The target is a surface-anchored protein from Streptomyces.

Target sequence: MRAFTRTRALTVSGSLAAALAVTGLAATPAAAATTLSSGHIDVLDAEFDGSAFHLHVHDESVTPDVEYAPADVTLNVKSAAKTTRPSGTAYNFLGAAGSTVWVLPQDEAAATSKGVIWPGISTEHLTTGVFTNNRVTYTLTGAQYDAAGDGTYEDTTAEFSVYGVSGSGTVTKYYDGGDGFGSADARSFVVGGHNHYNWAFEAAGTYRITFQISGTRTSGGTIPPTTESYIFTVQN

Starting nanobody, numbered sequentially along its chain: QVQLVESGGALVQPGGSLRLSCAASGFTVIDYNMRWYRQAPGKEREWVAGMRRGTTSTSYEDSVKGRFTISRDDARNTVYLQMNSLKPEDTAVYYCNVFVGRPYWGQGTQVTVSS

Here is the predicted structure of the unmutated complex.
């Protein structure tokens, strides 16, 4: 697929420390977070170096592909993603019938038509045979919302979900921050996979969404889980 | 107008029990995800328990699982947190939370577990 063309962003994440030029003329040019607003973006993209997992945001909307540390990007959910929750009781997890919701679509054509992010969950960069049952787990461990717009995330669980709709219309919830963070928000993925689902937000504003990657070696031994936070800006 | 009012916080001995209440107005508790958080002195507010809208499905933070139970009384539009086998580390201000287009919090209720 696109594994060979990946290029890590020449990131300025180390230069967050370069803002240390606390001298009087520190116009700090380097550390502005990149905003991604459209195209094929693997929001969750794991690598394993033999000892630890690493999580990246992988921008496949450009050639060559670019990888970012999650702390170096903001994922913008444009107002074009705003819609009415779909009809039917299978969608009650998105709020009351007729509620407003912002959806980054699972369908590439829909995302392209709206000019919004086509969000992905990828295990393509993990090696087959390393992990028990050839699977790893992405777990939603936090969903916070900046209610005041002041850069301080409230302790409120934000109404955030990830769900798929099959060709027959069956709705499957993969992540639902609505009732808290437990085993229901831990989902197993086959190594070498690449999946697109709907990512839904129930209010405009800024979200900090936290995911963890974990897995078990076939050879035994403990792998520390790796956790990263992702900033989404949902435009009214 | 959405409002949440917590009550039931008290000083209790280790091993004791308390039941917290969250009286809600301006929305119907069965239609929204209802959550309890707590904030201990010098710590960030942390999620404790949640009940999923429209269901009886519940979830809990690991350190309280088996000791705390969230429940909902639809007729009274009220959410509860039953806390059993209380420990000093459960000492915190407990907050009820709902997201109705934006987050709403109650004023909090103090729970102190001390011998």
């Amino acid at each position: 697929m696109r594994a060979f063309t990946r290029t890590r962003a020449l990131t300025v994440s180390g230069s967050l420390a370069a803002a240390l030029a606390v001298t009087g003329l520190a116009a700090t040019p380097a550390a502005a977070a990149t905003t991604l607003s459209s195209g094929h973006i693997d929001v969750l993209d794991a690598e394993f170096d033999g000892s630890a997992f690493h999580l990246h945001v992988h921008d496949e909307s450009v050639t060559p592909d670019v990888e970012y540390a999650p702390a170096d990007v903001t994922l913008n959910v444009k107002s074009a993603a705003k819609t009415t929750r779909p009809s039917g009781t299978a969608y009650n997890f998105l709020g009351a019938a007729g509620s407003t919701v912002w959806v980054l679509p699972q369908d590439e054509a829909a995302a392209t038509s709206k000019g919004v992010i086509w969000p992905g969950i990828s295990t393509e960069h993990l090696t087959t045979g390393v992990f028990t049952n050839n699977r790893v787990t992405y777990t939603l461990t936090g969903a916070q919302y900046d209610a005041a717009g002041d850069g301080t995330y409230e302790d409120t669980t934000a109404e955030f979900s990830v769900y798929g709709v099959s060709g027959s219309g069956t709705v499957t919830k993969y992540y639902d921050g609505g009732d808290g963070f437990g085993s229901a928000d831990a989902r197993s993925f086959v190594v070498g996979g690449h999946n697109h689902y709907n990512w839904a937000f129930e209010a405009a504003g800024t979200y900090r969404i936290t995911f963890q990657i974990s897995g078990t070696r076939t050879s035994g031994g403990t792998i520390p889980p790796t956790t990263e936070s992702y900033i989404f800006t949902v435009q009214n | 107008q959405v409002q949440l009012v917590e009550s039931g916080g008290a000083l209790v001995q280790p091993g004791g029990s308390l039941r917290l209440s969250c009286a809600a107005s301006g929305f119907t508790v069965i239609d929204y995800n209802m959550r309890w958080y707590r904030q201990a002195p010098g710590k960030e507010r942390e999620w404790v328990a949640g009940m999923r809208r429209g269901t009886t499905s519940t979830s809990y933070e690991d350190s309280v699982k088996g000791r705390f139970t969230i429940s909902r009384d639809d007729a009274r539009n009220t959410v509860y947190l039953q806390m059993n086998s209380l420990k000093p580390e459960d000492t915190a201000v407990y907050y009820c939370n709902v997201f109705v287009g934006r987050p709403y919090w109650g004023q909090g209720t103090q729970v102190t577990v001390s011998s």

All structures and effects on binding described here are computed by a model, not measured.

## P103N

What happens when P103N replaces a proline in the nanobody's CDR3 with a polar amide? The mutation is predicted to be damaging. P103 rests against the target's Y145, A147 and T156, and with asparagine the model cannot place the nanobody reliably. The compact, nonpolar ring probably suits this patch better, and it stays.

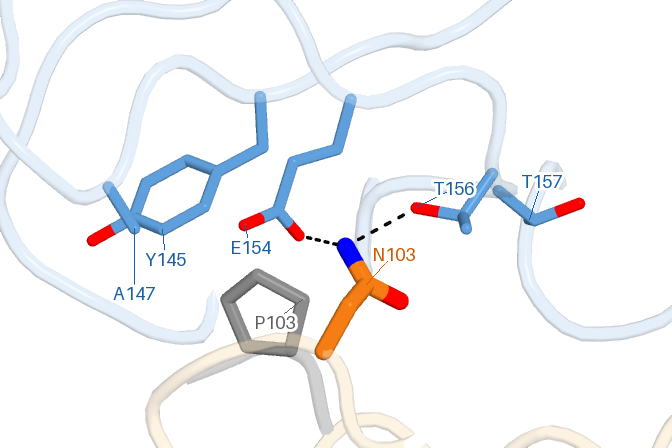
P103N near target Y145, A147 and T156, with the old side chain gray, the new one orange and target residues blue. Each close-up shows one of several predicted models, with close polar atoms joined by dashes; the description keeps to bonds found in a majority of the models.

## N33Y

How does an aromatic ring fare in CDR1, with N33Y? By the model, this variant is far less likely to bind. N33 hydrogen-bonds to target E159 and the backbone of G178, while the tyrosine variant has no dependable pose. A bulky ring may not fit so close to the target's backbone.

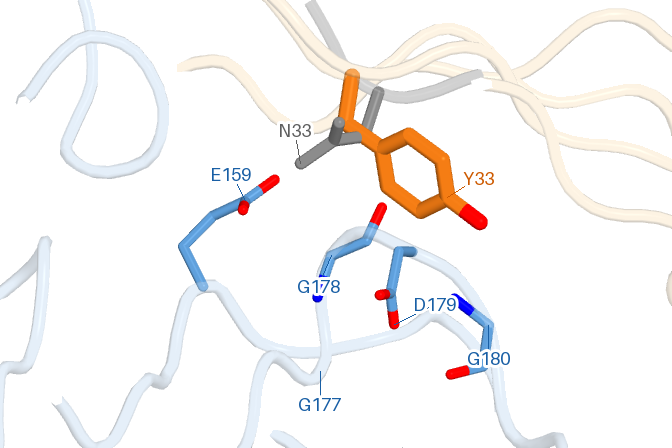
N33Y beside target E159 and G177 to G180.

## N33R and S59N

What about N33R together with S59N in CDR2? The pair is predicted to be very damaging. It alters both N33's link to target E159 and the serine that hydrogen-bonds to the backbone of target D179. Arginine might seem suited to these acidic neighbours, but no convincing complex emerges, and neither mutation can be blamed alone. The starting design remains the best so far.

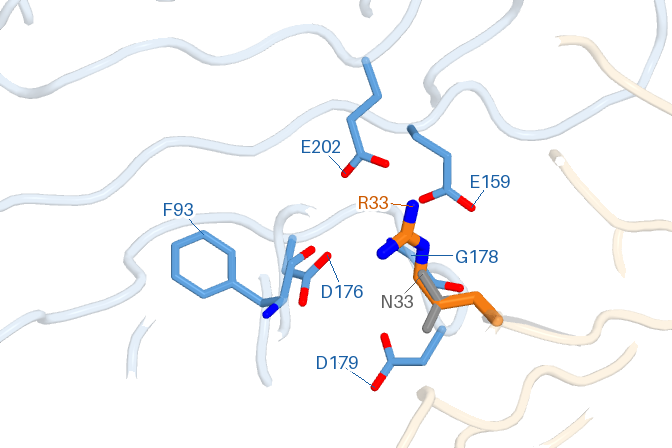
N33R laid onto the earlier design's pose, near target E159, D176, G178 and D179.

## N97Y and V100A

Suppose CDR3 takes one larger and one smaller side chain, N97Y and V100A: what follows? The variant is more likely to bind, by the model, and becomes the best design so far. N97 only grazes target T156 and T157, whereas Y97 lies against both and hydrogen-bonds to the T157 backbone. Position 100 makes no lasting contact either way. Nearby, binder N33 gains packing against target E159, and binder R35 loses packing against target G178. Tyrosine's reach plausibly explains the gain, though the two mutations are not tested apart.

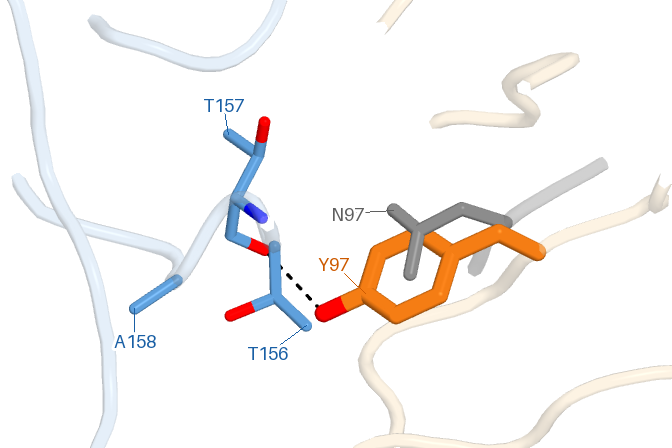
N97Y alongside target T156, T157 and A158.

## R53F and Y97F

Can phenylalanine serve in both CDR2 and CDR3, with R53F and Y97F? The model predicts severe damage. R53 forms a salt bridge with target E202, hydrogen-bonds to the F93 backbone and leans on L94 and G95. Phenylalanine has neither that charge nor the hydroxyl of binder Y97. Either loss could matter, but the variant's placement is too uncertain to tell.

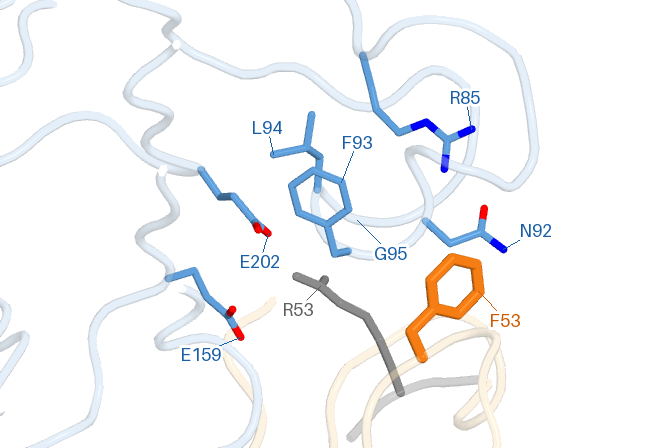
R53F near target F93, L94, G95 and E202.

## F99R and G101W

What do F99R and G101W, adding charge and bulk to CDR3, do to the design? They make it much less likely to bind, by the model. F99 nestles among target Y145, A158, E159 and A203, while G101 merely brushes A203. The variant finds no reliable pose. Arginine may suit this largely nonpolar patch poorly, tryptophan may crowd it, or both.

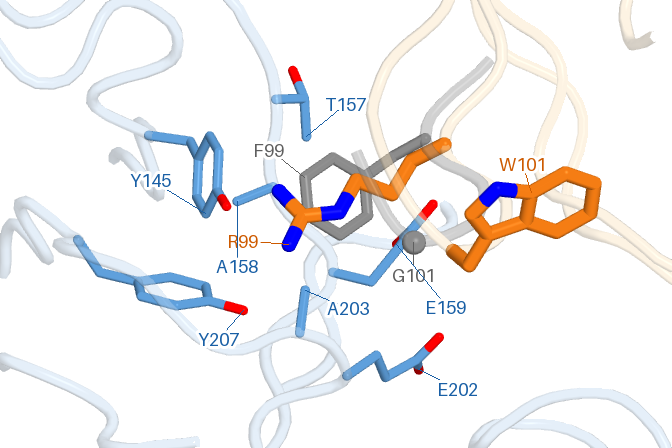
F99R and G101W laid onto the earlier design's pose, near target Y145, A158, E159 and A203.

## R35N and S59N

How do two asparagines fare, R35N in CDR1 and S59N in CDR2? Together they are predicted to be damaging. Position 35 gives up its salt bridge to target E159, its packing on T157 and its hydrogen bond to the G177 backbone, bonding instead to the backbone of G178. N59 loses serine's hydrogen bond to target D179 and only skims that loop. Binder R53 picks up a salt bridge to target E159, apparently too little compensation.

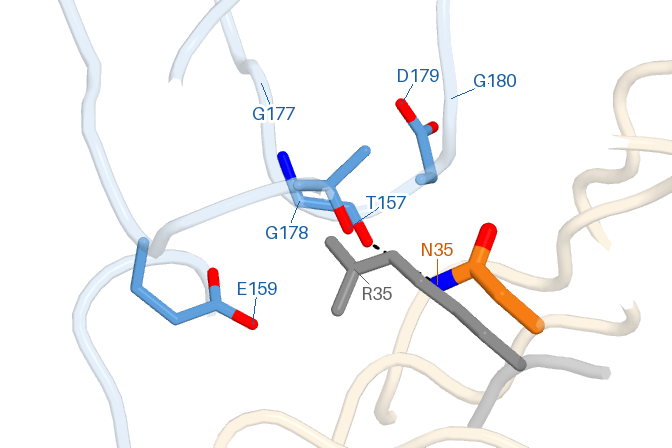
R35N among target T157, E159, G177 and G178.

## F99G

What if F99G removes a CDR3 side chain altogether? Binding becomes far less likely, by the model. Glycine leaves nothing to cover target Y145, A158, E159 and A203, and no trustworthy pose remains. This single mutation points to F99 itself as important, probably for its packing, although glycine may also loosen the loop.

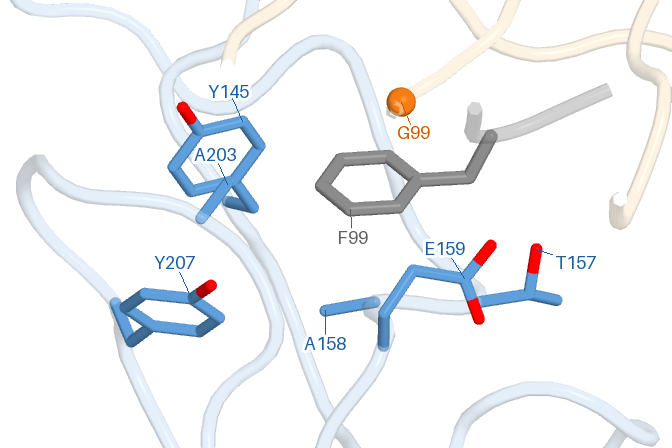
F99G near target Y145, A158, E159 and A203.

## S59W

And if S59W exchanges CDR2's small serine for the largest side chain? This is predicted to be advantageous, and it joins N97Y and V100A in the best design so far. W59 still hydrogen-bonds to the backbone of target D179 and now also packs against G178 and D179, while binder N33 and R52 lose their respective packing there. The broad indole seems to cover this loop well while still offering a hydrogen-bond donor.

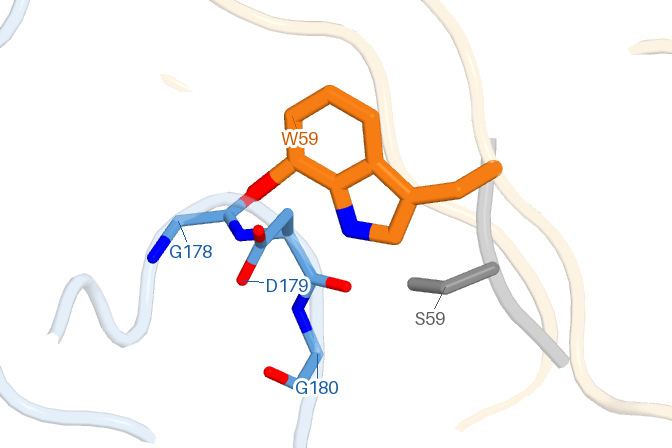
S59W beside target G178, D179 and G180.

## N33A and R53N

What comes of shortening side chains in CDR1 and CDR2, with N33A and R53N? The model rates the variant far less likely to bind. A33 cannot hydrogen-bond to target E159 and scarcely reaches it. N53 bonds to the backbone of target N92, but loses the E202 salt bridge and the contacts with F93, L94 and G95. Losing links to both glutamates probably contributes, though each mutation's share is unknown.

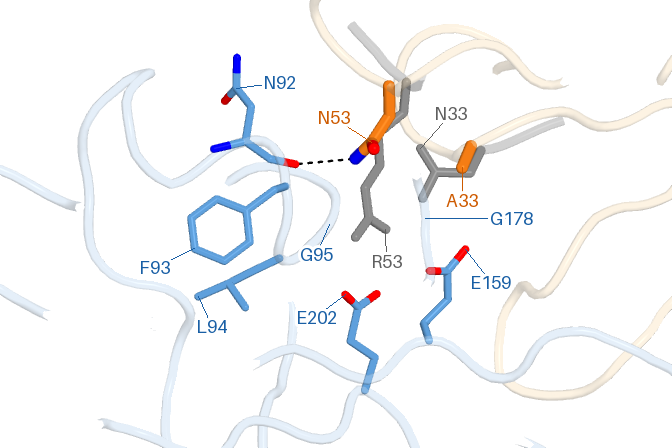
N33A and R53N with target N92 to G95, E159 and E202.

## F99Q

Can glutamine stand in for phenylalanine in CDR3, with F99Q? The substitution is predicted to be highly damaging. In the best design so far, F99 touches target Y207 as well as Y145, A158, E159 and A203. With glutamine, the model settles on no clear complex, suggesting that a flexible polar chain cannot replace the ring's flat hydrophobic face.

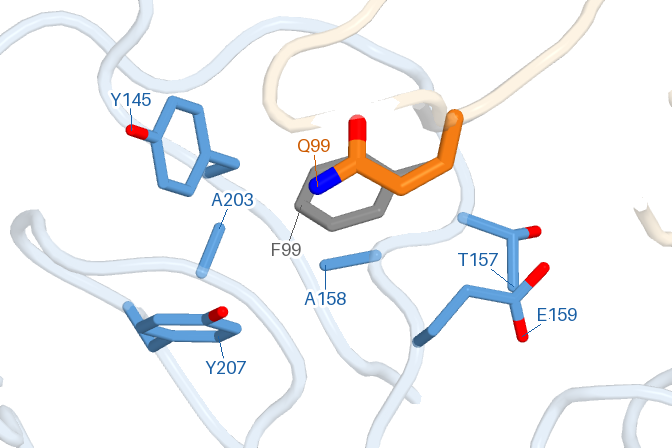
F99Q laid onto the earlier design's pose, near target Y145, A158, A203 and Y207.

## Y97G and F99N

How does CDR3 respond to Y97G combined with F99N? The result is much less likely to bind, by the model, and has no well-defined pose. Gone are both the ring that lies on target T156 and T157 and the one that meets target Y145 and A203. The other variants at position 99 suggest that F99N could suffice, so the cost of Y97G remains open.

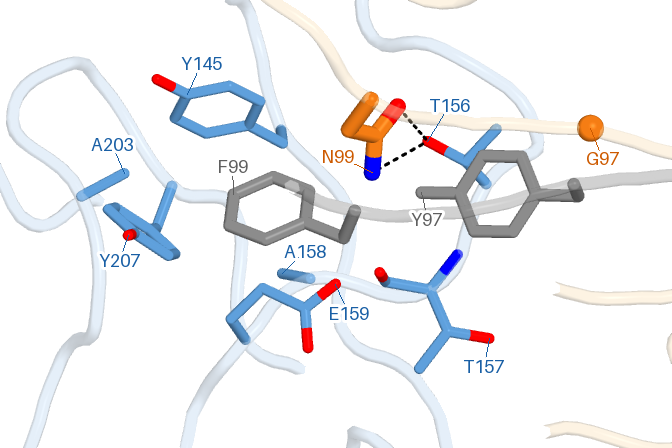
Y97G and F99N near target Y145, T156, T157 and A203.

## G101D

What does an acidic side chain do in CDR3, with G101D? The model finds it advantageous, and it is carried into the best design so far. Like glycine, D101 only brushes target Y145 and A203. Binder N33 regains its packing against target G178, but the contacts do not clearly explain the improvement.

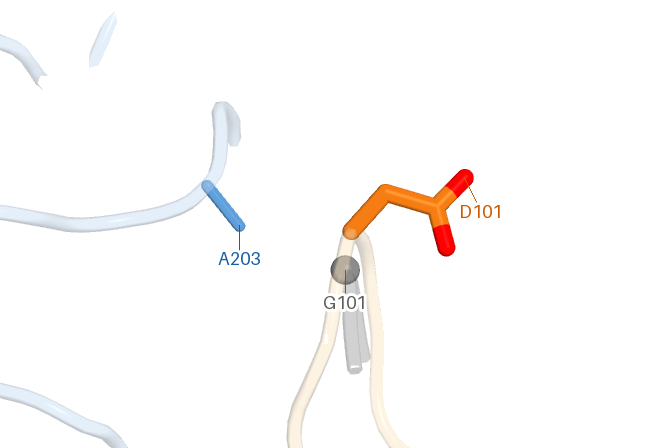
G101D beside target A203.

## P103I

Can another nonpolar residue replace the CDR3 proline, with P103I? This mutation is predicted to be strongly damaging. I103 keeps contact with target Y145 but loses A147, and binder N33 no longer packs against target G178. Since asparagine also fares poorly here, proline's shape or its restraint on the backbone probably matters more than hydrophobicity alone.

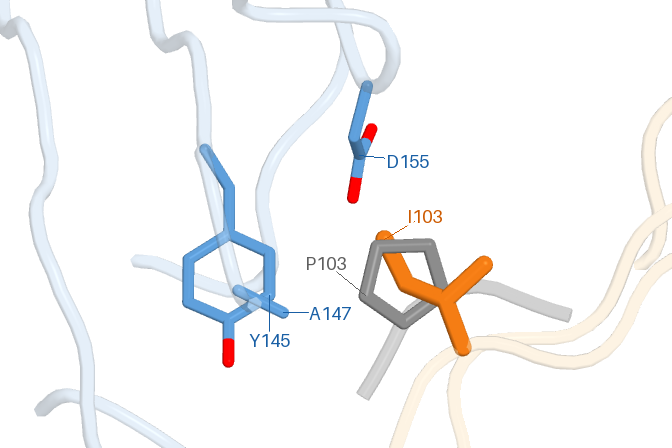
P103I near target Y145, A147 and D155.

## N33Y in a new background

With N97Y, V100A, S59W and G101D in place, how does N33Y fare in CDR1? Once again, the variant is far less likely to bind, by the model. N33 hydrogen-bonds to target E159 and fits against E159 and G178, whereas tyrosine leaves the pose unresolved. The position appears to favor a small polar side chain in both backgrounds.

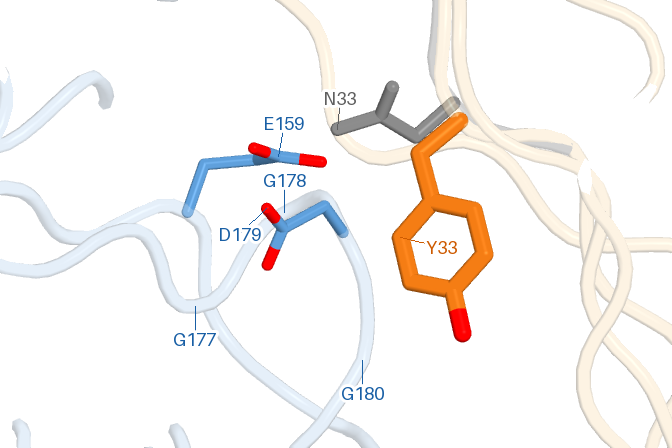
N33Y with target E159, G178 and D179.

## What this target wants

The best design overall carries S59W, N97Y, V100A and G101D. By the model, it is far more likely to bind than the starting nanobody, and its interface is predicted with confidence.

Final sequence: QVQLVESGGALVQPGGSLRLSCAASGFTVIDYNMRWYRQAPGKEREWVAGMRRGTTSTWYEDSVKGRFTISRDDARNTVYLQMNSLKPEDTAVYYCYVFADRPYWGQGTQVTVSS

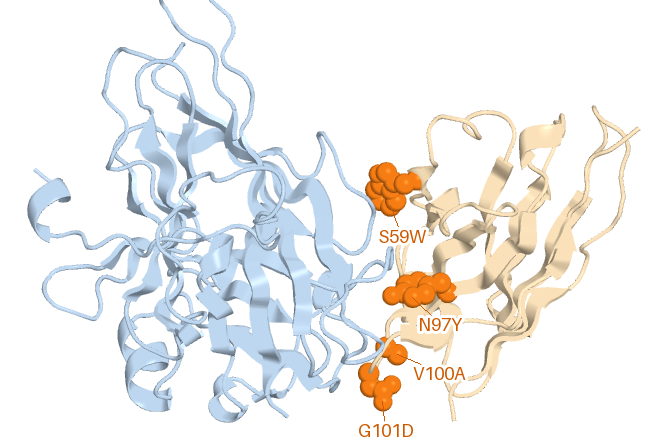
The whole final complex, with the target pale blue, the binder pale orange and the side chains that differ from the start as orange spheres.

The predictions favor polar and basic partners for the target's acidic loops. On the binder, that means a compact N33 and a charged R35 facing target E159, and R53 reaching target E202. Binder R52 pairs with target D176 and D179, and framework residues Y37 and W105 rest on target T156, though none of these three is varied.

They also favor aromatic packing: binder F99 in the target patch formed by Y145, A158, A203 and Y207, binder W59 against target D179, and probably binder Y97 along target T156 and T157. Proline is preferred at binder position 103, and aspartate over glycine at 101.

The clearest things to avoid, by the model, are removing the ring at 99, placing a bulky ring at 33 and replacing P103. Giving up R35 or R53 also looks costly, although that evidence comes only from paired mutations.